Client: A tyrosine in a loop of my target, an MmcQ-like protein from Rhodanobacteraceae, lies against helices 1 and 4 of an 86-residue minibinder.

The target sequence is: MTSKQAHGLTAIQLDALCGKWPGVTRDIKWGADLVFSVGGKMFAVTPSDGSEGGRLSCKVADERFLELTDQPGVIPAPYMARAHWISITEPRRFSTAELEMFILDAYILVRAKLTKKLQAQLGELPTWKAKK

The starting binder is: SLVEKRIYLLFDSLTDIVEDSAPENPKIAAKSLKILAEIKVLSEQYKAAGGTDRAILREILSKFEQVVKYYPEYRLYLENIIRAAQ

Structure prediction before any mutation:
């Protein structure tokens, strides 16, 4: 009966969202982080056990990087800021739909940098809000 | 562990940046990718040794230093690994 938005996406919810998207693979690195990749390139990372408040790190569009990292609960991702990754340290500041959109955008951005041959093998992009 | 997580993140972020910079600096990128490949092997050895072998860790950090001198904004993150390992 408490807050319905107490945390962001869990690792299970994130996997349910993007784990079936074309070309997505997942890996647990060093026993700690759930890493989602497309074509061998990472697009989203979260602690596999939900630690760090469910922190979610992902690729963002170059032109959005500064505005996003100027918000409370969003920082340049440690280690990946030059590549314009953000780290959402307080995911409860965002709705589920907003978090899902961050992940879809990250997938699209990273996939767009793969070779054209690999992009063609992956087929059509997942759609946002494909519901009517 | 935190140390291993930060090694992984630095490795992947440097690999991405080095590959992205290769058209502008192909010799530096090739040298850096070779060193990163060595770091990958050492990181597997570090994990296999239980994530506590300080000689392997020291070698990983030394090789990261060799790449970071070409990408100096990453020095801060290398120092974070060193601090976490203390």

Consultant: That is target Tyr79, which meets binder Leu9, Leu10, Ser13, Tyr74 and Tyr77. Nearby, acidic binder residues form salt bridges with target Lys41 and Arg82. All the structures and binding outcomes we discuss are computed, not measured.

Client: The first round mutates the binder with p.Asp12Glu, where the aspartate only grazes target Met42. What happens?

Consultant: The modelled interaction gets weaker, so the starting design stays. The variant cannot be placed reliably on the target, leaving no contacts to explain why.

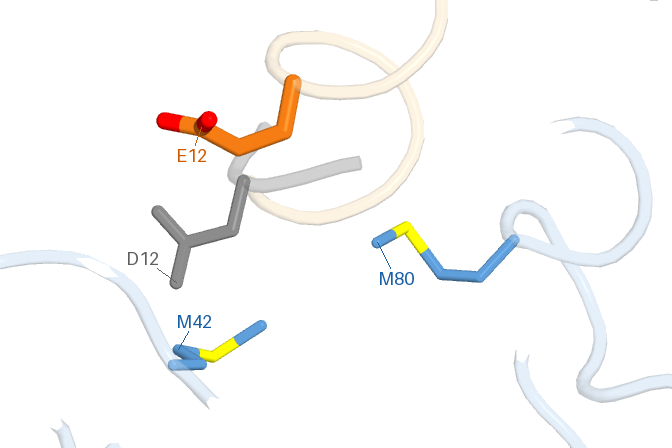
The p.Asp12Glu site is shown with target Met42 and Met80, with the old side chain gray, the new one orange and target residues blue. In every panel, a dashed line is a polar contact in that particular model; only those that persist from model to model count as bonds in the text.

Client: What about p.Asp12Glu/p.Ile17Val/p.Leu76Glu? Binder Ile17 rests against target Arg82 and Ala83, while Leu76, on helix 4, has no lasting target contact.

Consultant: The predicted interaction gets much stronger, making this the best design so far. Glu12 meets target Met42 and Met80, Val17 keeps Arg82, and Glu76 still has no steady partner. The binder shifts: its Leu9 reaches target Met80, its Asp16 trades target Lys41 for Lys59, and its Glu73 loses the salt bridge to Arg82. Glu12 alone is unfavorable, so the gain presumably comes from the other mutations or the combination.

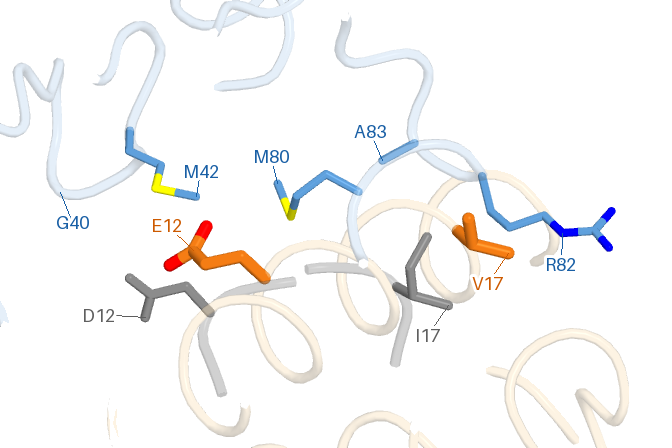
The p.Asp12Glu/p.Ile17Val sites appear with target Met42, Met80, Arg82 and Ala83.

Client: Building on that, p.Arg6Pro replaces a helix 1 arginine that leans on target Tyr79.

Consultant: This strengthens the modelled interaction and is carried forward. Pro6 touches the same tyrosine. Proline often disrupts helices, but it may be tolerated this near the start of one, and its compact ring can sit well against an aromatic face.

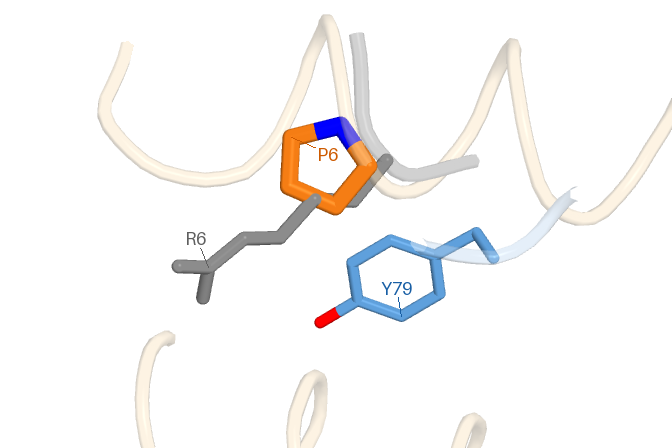
The p.Arg6Pro site is shown beside target Tyr79.

Client: On helix 4, binder Tyr74 lies against target Arg82. How does p.Tyr74Phe fare?

Consultant: The computed interaction is stronger, and the mutation stays. Phe74 keeps that contact, while binder Leu9, Val17 and Asn80 pick up target Trp30, Ala83 and Tyr79, respectively. Removing the hydroxyl may let the helices settle more closely.

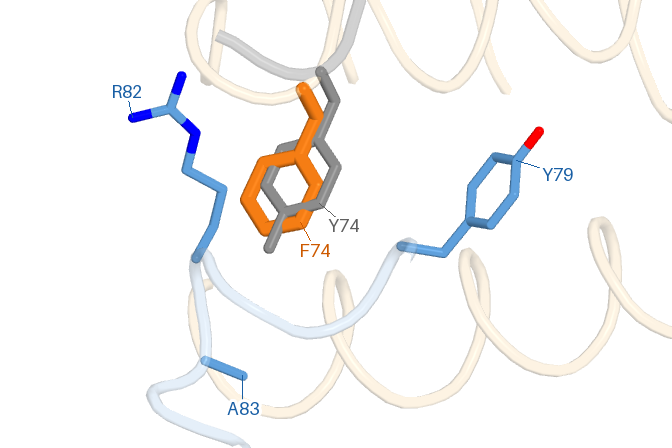
The p.Tyr74Phe site appears with target Tyr79, Arg82 and Ala83.

Client: Binder Glu19, on helix 1, forms a salt bridge with target Lys41. What does p.Glu19Gln do?

Consultant: The modelled interaction is about the same, and Glu19 is retained. The neutral glutamine hardly reaches the lysine, suggesting that this salt bridge contributes little.

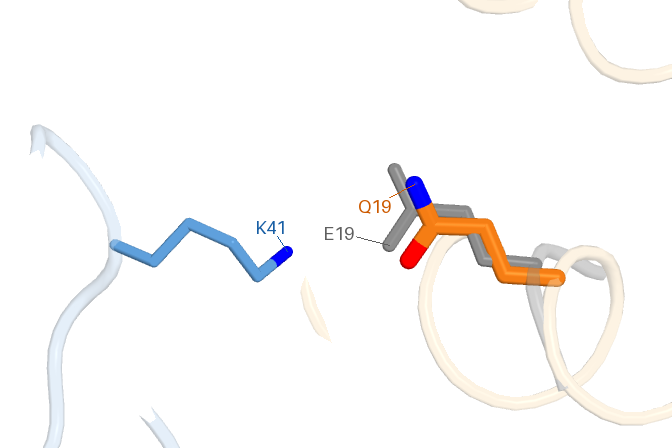
The p.Glu19Gln site is shown beside target Lys41.

Client: And p.Glu19Pro, replacing that same partner of target Lys41?

Consultant: Here the predicted interaction gets far weaker, so Glu19 stays. No dependable binding arrangement emerges. Since losing the charge is tolerated, the likely cause is the backbone: proline this far along helix 1 removes a helical hydrogen bond and may bend it.

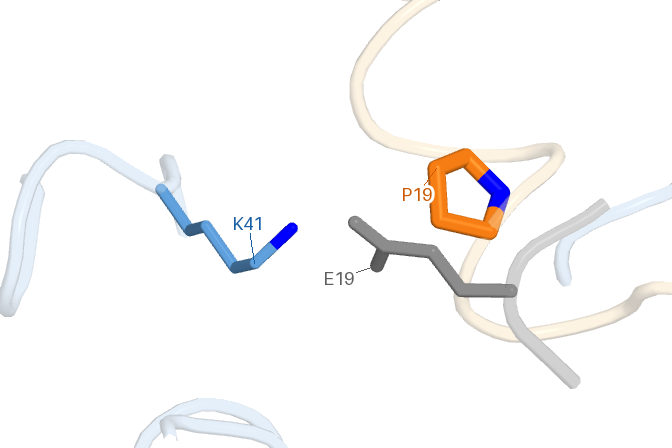
The p.Glu19Pro variant is overlaid on the earlier design's pose beside target Lys41.

Client: The next round is p.Tyr8Gly/p.Tyr77Asp. Binder Tyr8 contacts target Lys29, Trp30 and Met42, and binder Tyr77 contacts target Tyr79 and Arg82.

Consultant: Together they make the modelled interaction stronger, giving a new best design so far. Gly8 only brushes target Trp30, which binder Glu4 no longer touches, and Asp77 keeps target Tyr79. These reduced contacts don't explain the gain. Less crowding or an added acid near a basic surface might help, but neither mutation is isolated.

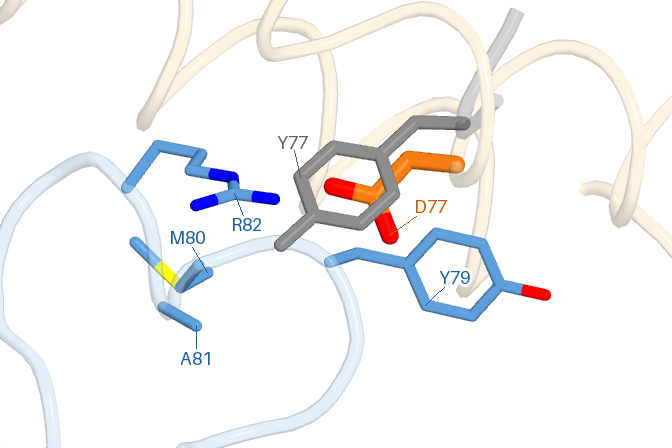
The p.Tyr77Asp site appears with target Tyr79, Met80, Ala81 and Arg82.

Client: What of p.Pro6Val/p.Glu12Asp? Binder Pro6 sits on target Tyr79, while Glu12 now pairs with target Lys29 and touches Met42.

Consultant: The computed interaction weakens sharply, and neither is kept. Yet Val6 still meets the tyrosine, Asp12 keeps both partners and adds a hydrogen bond to target Trp30, and binder Asp16 gains a salt bridge to target Lys41. The contacts don't account for the loss, and either mutation could be responsible.

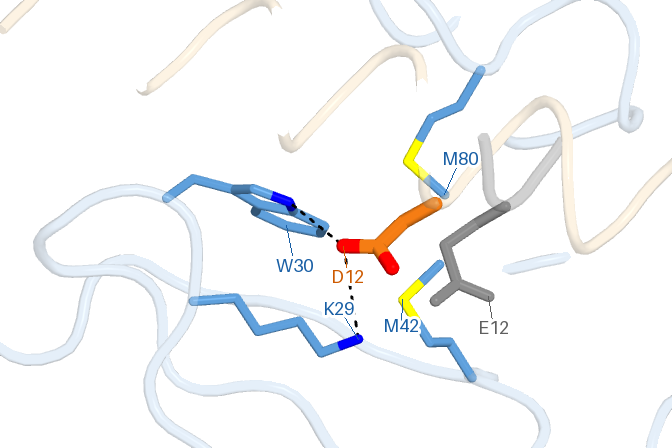
The p.Glu12Asp site is shown with target Lys29, Trp30, Met42 and Met80.

Client: Suppose only the proline against target Tyr79 changes, with p.Pro6Trp.

Consultant: That gives a weaker modelled interaction, so Pro6 remains. Trp6 touches target Tyr79, but binder Asn80 loses its contact there. Every residue tried at position 6 reaches that tyrosine, so proline's advantage may lie in its shape or rigidity.

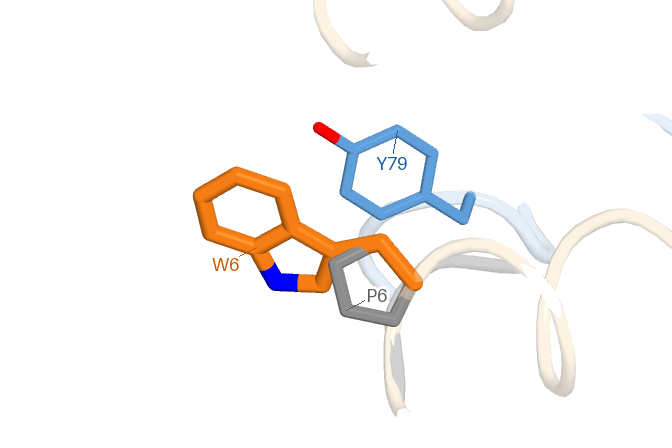
The p.Pro6Trp site appears beside target Tyr79.

Client: On helix 1, p.Asp20Glu lengthens an acid that pairs with target Lys113. Does it matter?

Consultant: The predicted interaction is essentially unchanged, and Asp20 stays. Glu20 keeps the salt bridge, while binder Asp16 leaves target Lys59, Ala83 and Lys113 for Lys41. The lysines seem to offer comparable alternative pairings.

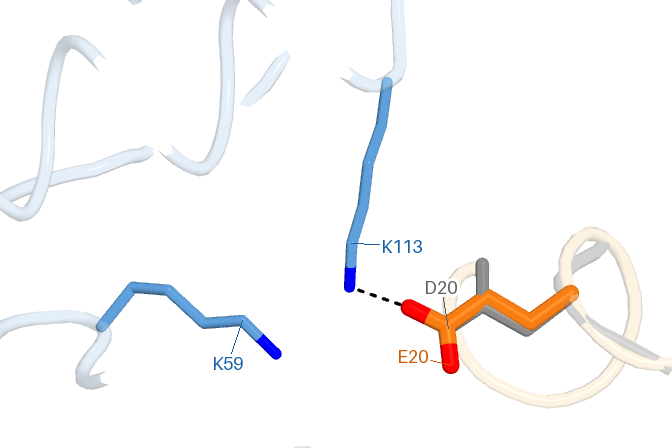
The p.Asp20Glu site is shown with target Lys59 and Lys113.

Client: Binder Ile81, on helix 4, also rests on target Tyr79. What comes of p.Ile81Trp?

Consultant: The interaction weakens in the model, and the mutation is dropped. Trp81 still meets the tyrosine and binder Glu76 gains a salt bridge to target Arg82, but binder Asn80 loses Tyr79. As at position 6, a bulky ring may disturb the fit around it.

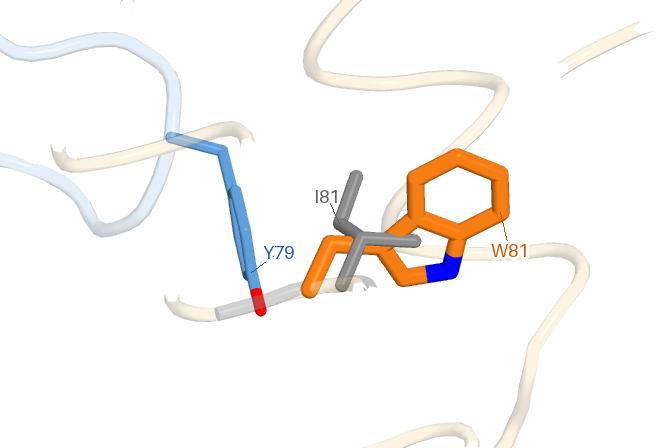
The p.Ile81Trp site appears beside target Tyr79.

Client: Consider p.Leu10Asp/p.Glu73Arg. Binder Leu10 now just skims target Tyr79, while Glu73 lies against target Arg82 and makes a backbone hydrogen bond with it.

Consultant: The modelled interaction is much weaker, and both are discarded. The variant has no reliable placement on the target. Aspartate might disrupt the binder's own hydrophobic packing, or arginine might repel target Arg82, but this round cannot separate the two.

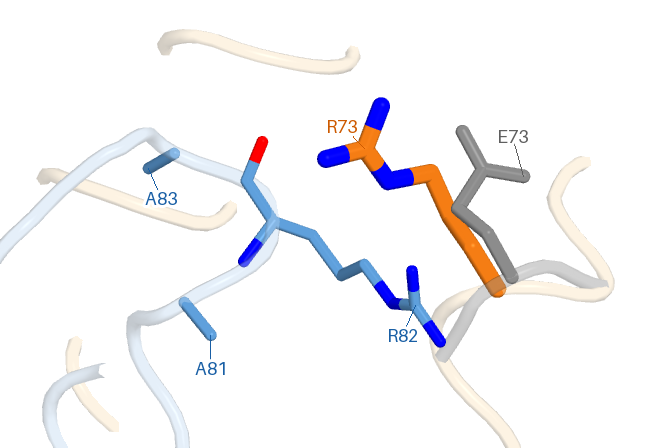
The p.Glu73Arg site is overlaid on the earlier design's pose with target Ala81, Arg82 and Ala83.

Client: Then p.Leu9Trp/p.Asp16Tyr/p.Glu19Leu, all on helix 1. Leu9 touches target Trp30, Tyr79 and Met80; Asp16 pairs with target Lys59 and Lys113 and touches Ala83; Glu19 pairs with target Lys41.

Consultant: The predicted interaction gets far weaker, so none is adopted. Trp9 meets target Met42, Val45, Tyr79 and Met80. Tyr16 hydrogen bonds to the backbone of target Met42 and contacts Met80, Ala83, Trp85 and Val110, while Leu19 scarcely reaches target Lys41. Binder Asp77 gains a salt bridge to target Arg82, but binder Val17 and Asn80 lose their contacts. Added bulk and lost lysine pairings may together outweigh the new packing.

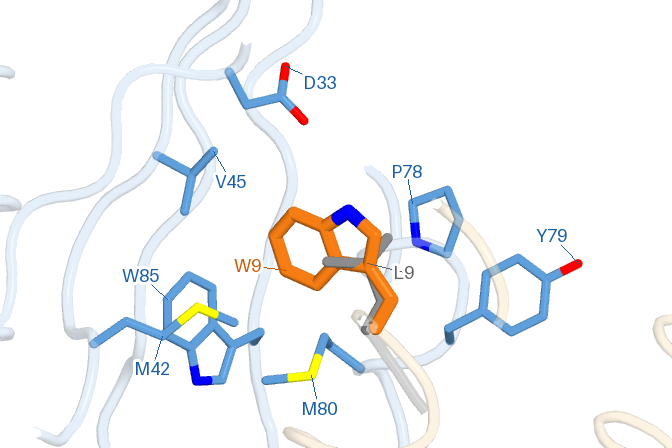
The p.Leu9Trp site is shown with target residues including Met42, Val45, Tyr79 and Met80.

Client: How about p.Lys5Phe/p.Val17Tyr? Binder Lys5 lies along target Trp30 and forms a salt bridge with Asp33, and binder Val17 touches target Ala83.

Consultant: A large weakening of the computed interaction rules this pair out. Phe5 loses the salt bridge and only grazes target Trp30, while Tyr17 meets target Arg82 instead of Ala83. The lost charge pair, the larger residue at 17, or both could be the cause.

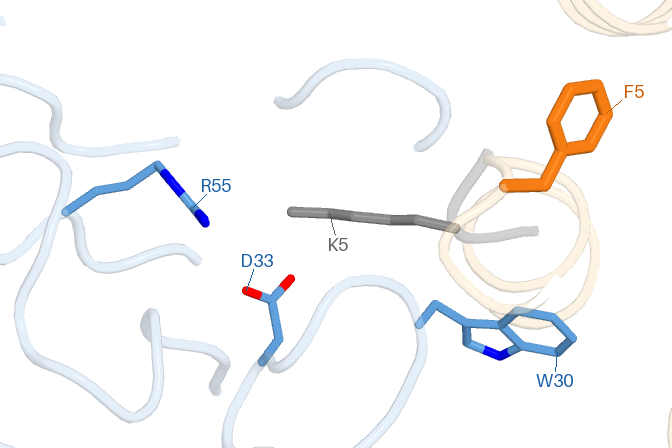
The p.Lys5Phe site appears with target Trp30, Asp33 and Arg55.

Client: With p.Leu9Gln, a polar side chain replaces the leucine among target Trp30, Tyr79 and Met80. What follows?

Consultant: The modelled interaction holds about level, and Leu9 stays. Gln9 keeps the same partners, so a similar size may matter more here than being strictly hydrophobic.

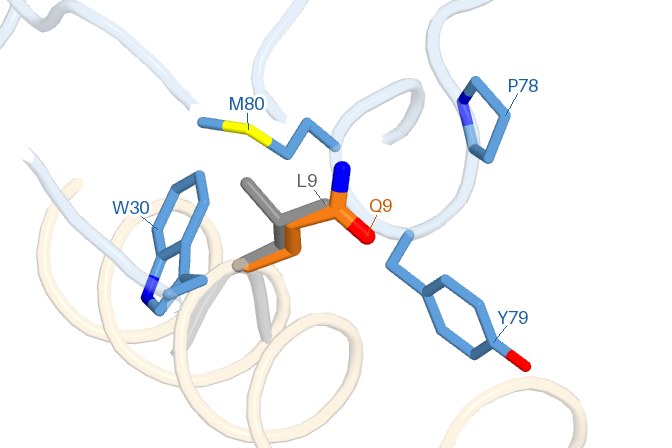
The p.Leu9Gln site is shown with target Trp30, Pro78, Tyr79 and Met80.

Client: On helix 4, Phe74 contacts target Arg82 and Asp77 contacts target Tyr79. What does p.Phe74His/p.Asp77Pro give?

Consultant: A weaker predicted interaction, so the best design so far stands. Both new residues keep those partners, but binder Asn80 loses target Tyr79. Proline may distort the helix, or histidine may offer the arginine a poorer surface.

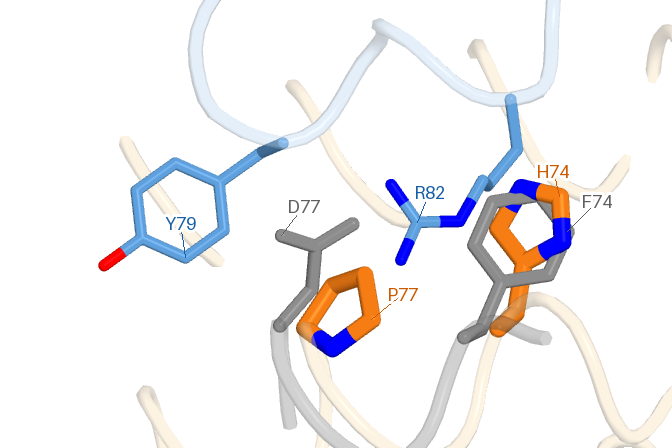
The p.Phe74His/p.Asp77Pro sites appear with target Tyr79 and Arg82.

Client: And p.Glu73Asp, shortening the acid that touches target Arg82 and shares a backbone hydrogen bond with it?

Consultant: There is no appreciable change in the modelled interaction, and Glu73 is kept. Asp73 preserves both contacts, which apparently depend little on side chain length.

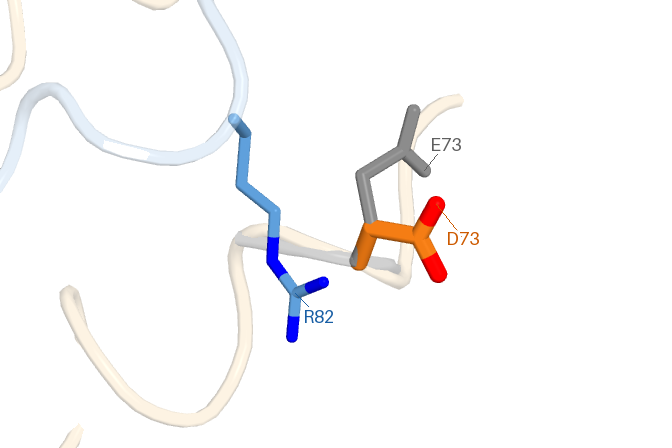
The p.Glu73Asp site is shown beside target Arg82.

Client: Which design is best overall?

Consultant: The one carrying p.Arg6Pro/p.Tyr8Gly/p.Asp12Glu/p.Ile17Val/p.Tyr74Phe/p.Leu76Glu/p.Tyr77Asp. Its modelled interaction is much stronger than the starting design's, and its interface is predicted with confidence.

Its sequence is: SLVEKPIGLLFESLTDVVEDSAPENPKIAAKSLKILAEIKVLSEQYKAAGGTDRAILREILSKFEQVVKYYPEFREDLENIIRAAQ

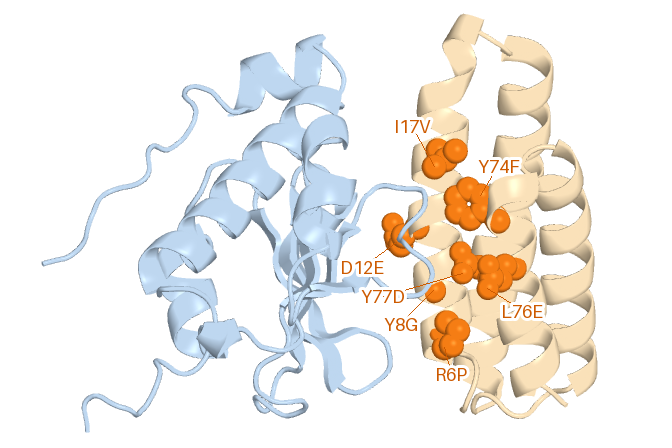
The whole final complex is shown with the target pale blue, the binder pale orange and side chains that differ from the start as orange spheres.

Client: So what does this target want from a binder?

Consultant: The predictions favor modestly sized side chains around target Tyr79, supplied by binder Pro6, Leu9, Asp77, Asn80 and Ile81, with Ser13 hydrogen bonding to the tyrosine's backbone. Glutamine also serves at 9. Against target Arg82 they favor phenylalanine over tyrosine at binder position 74 and accept either acid at 73, while binder Val17 covers target Ala83.

Around that core, the favored design matches charges. Binder Glu12 pairs with target Lys29, Asp16 with Lys59 and Lys113, and Asp20 with Lys113, while binder Lys5 meets target Asp33. Position 20 accepts glutamate and position 19 can lose its charge, but the value of Glu12 appears to depend on its surroundings.

The predictions disfavor tryptophan at binder position 6 or 81 and proline at 19. On evidence from combined mutations only, they also argue against large aromatics at 5, 9, 16 and 17, aspartate at 10 with arginine at 73, valine at 6 with aspartate at 12, and histidine at 74 with proline at 77. Extra contacts alone do not make the modelled interaction stronger; fit and intact helices appear to matter more.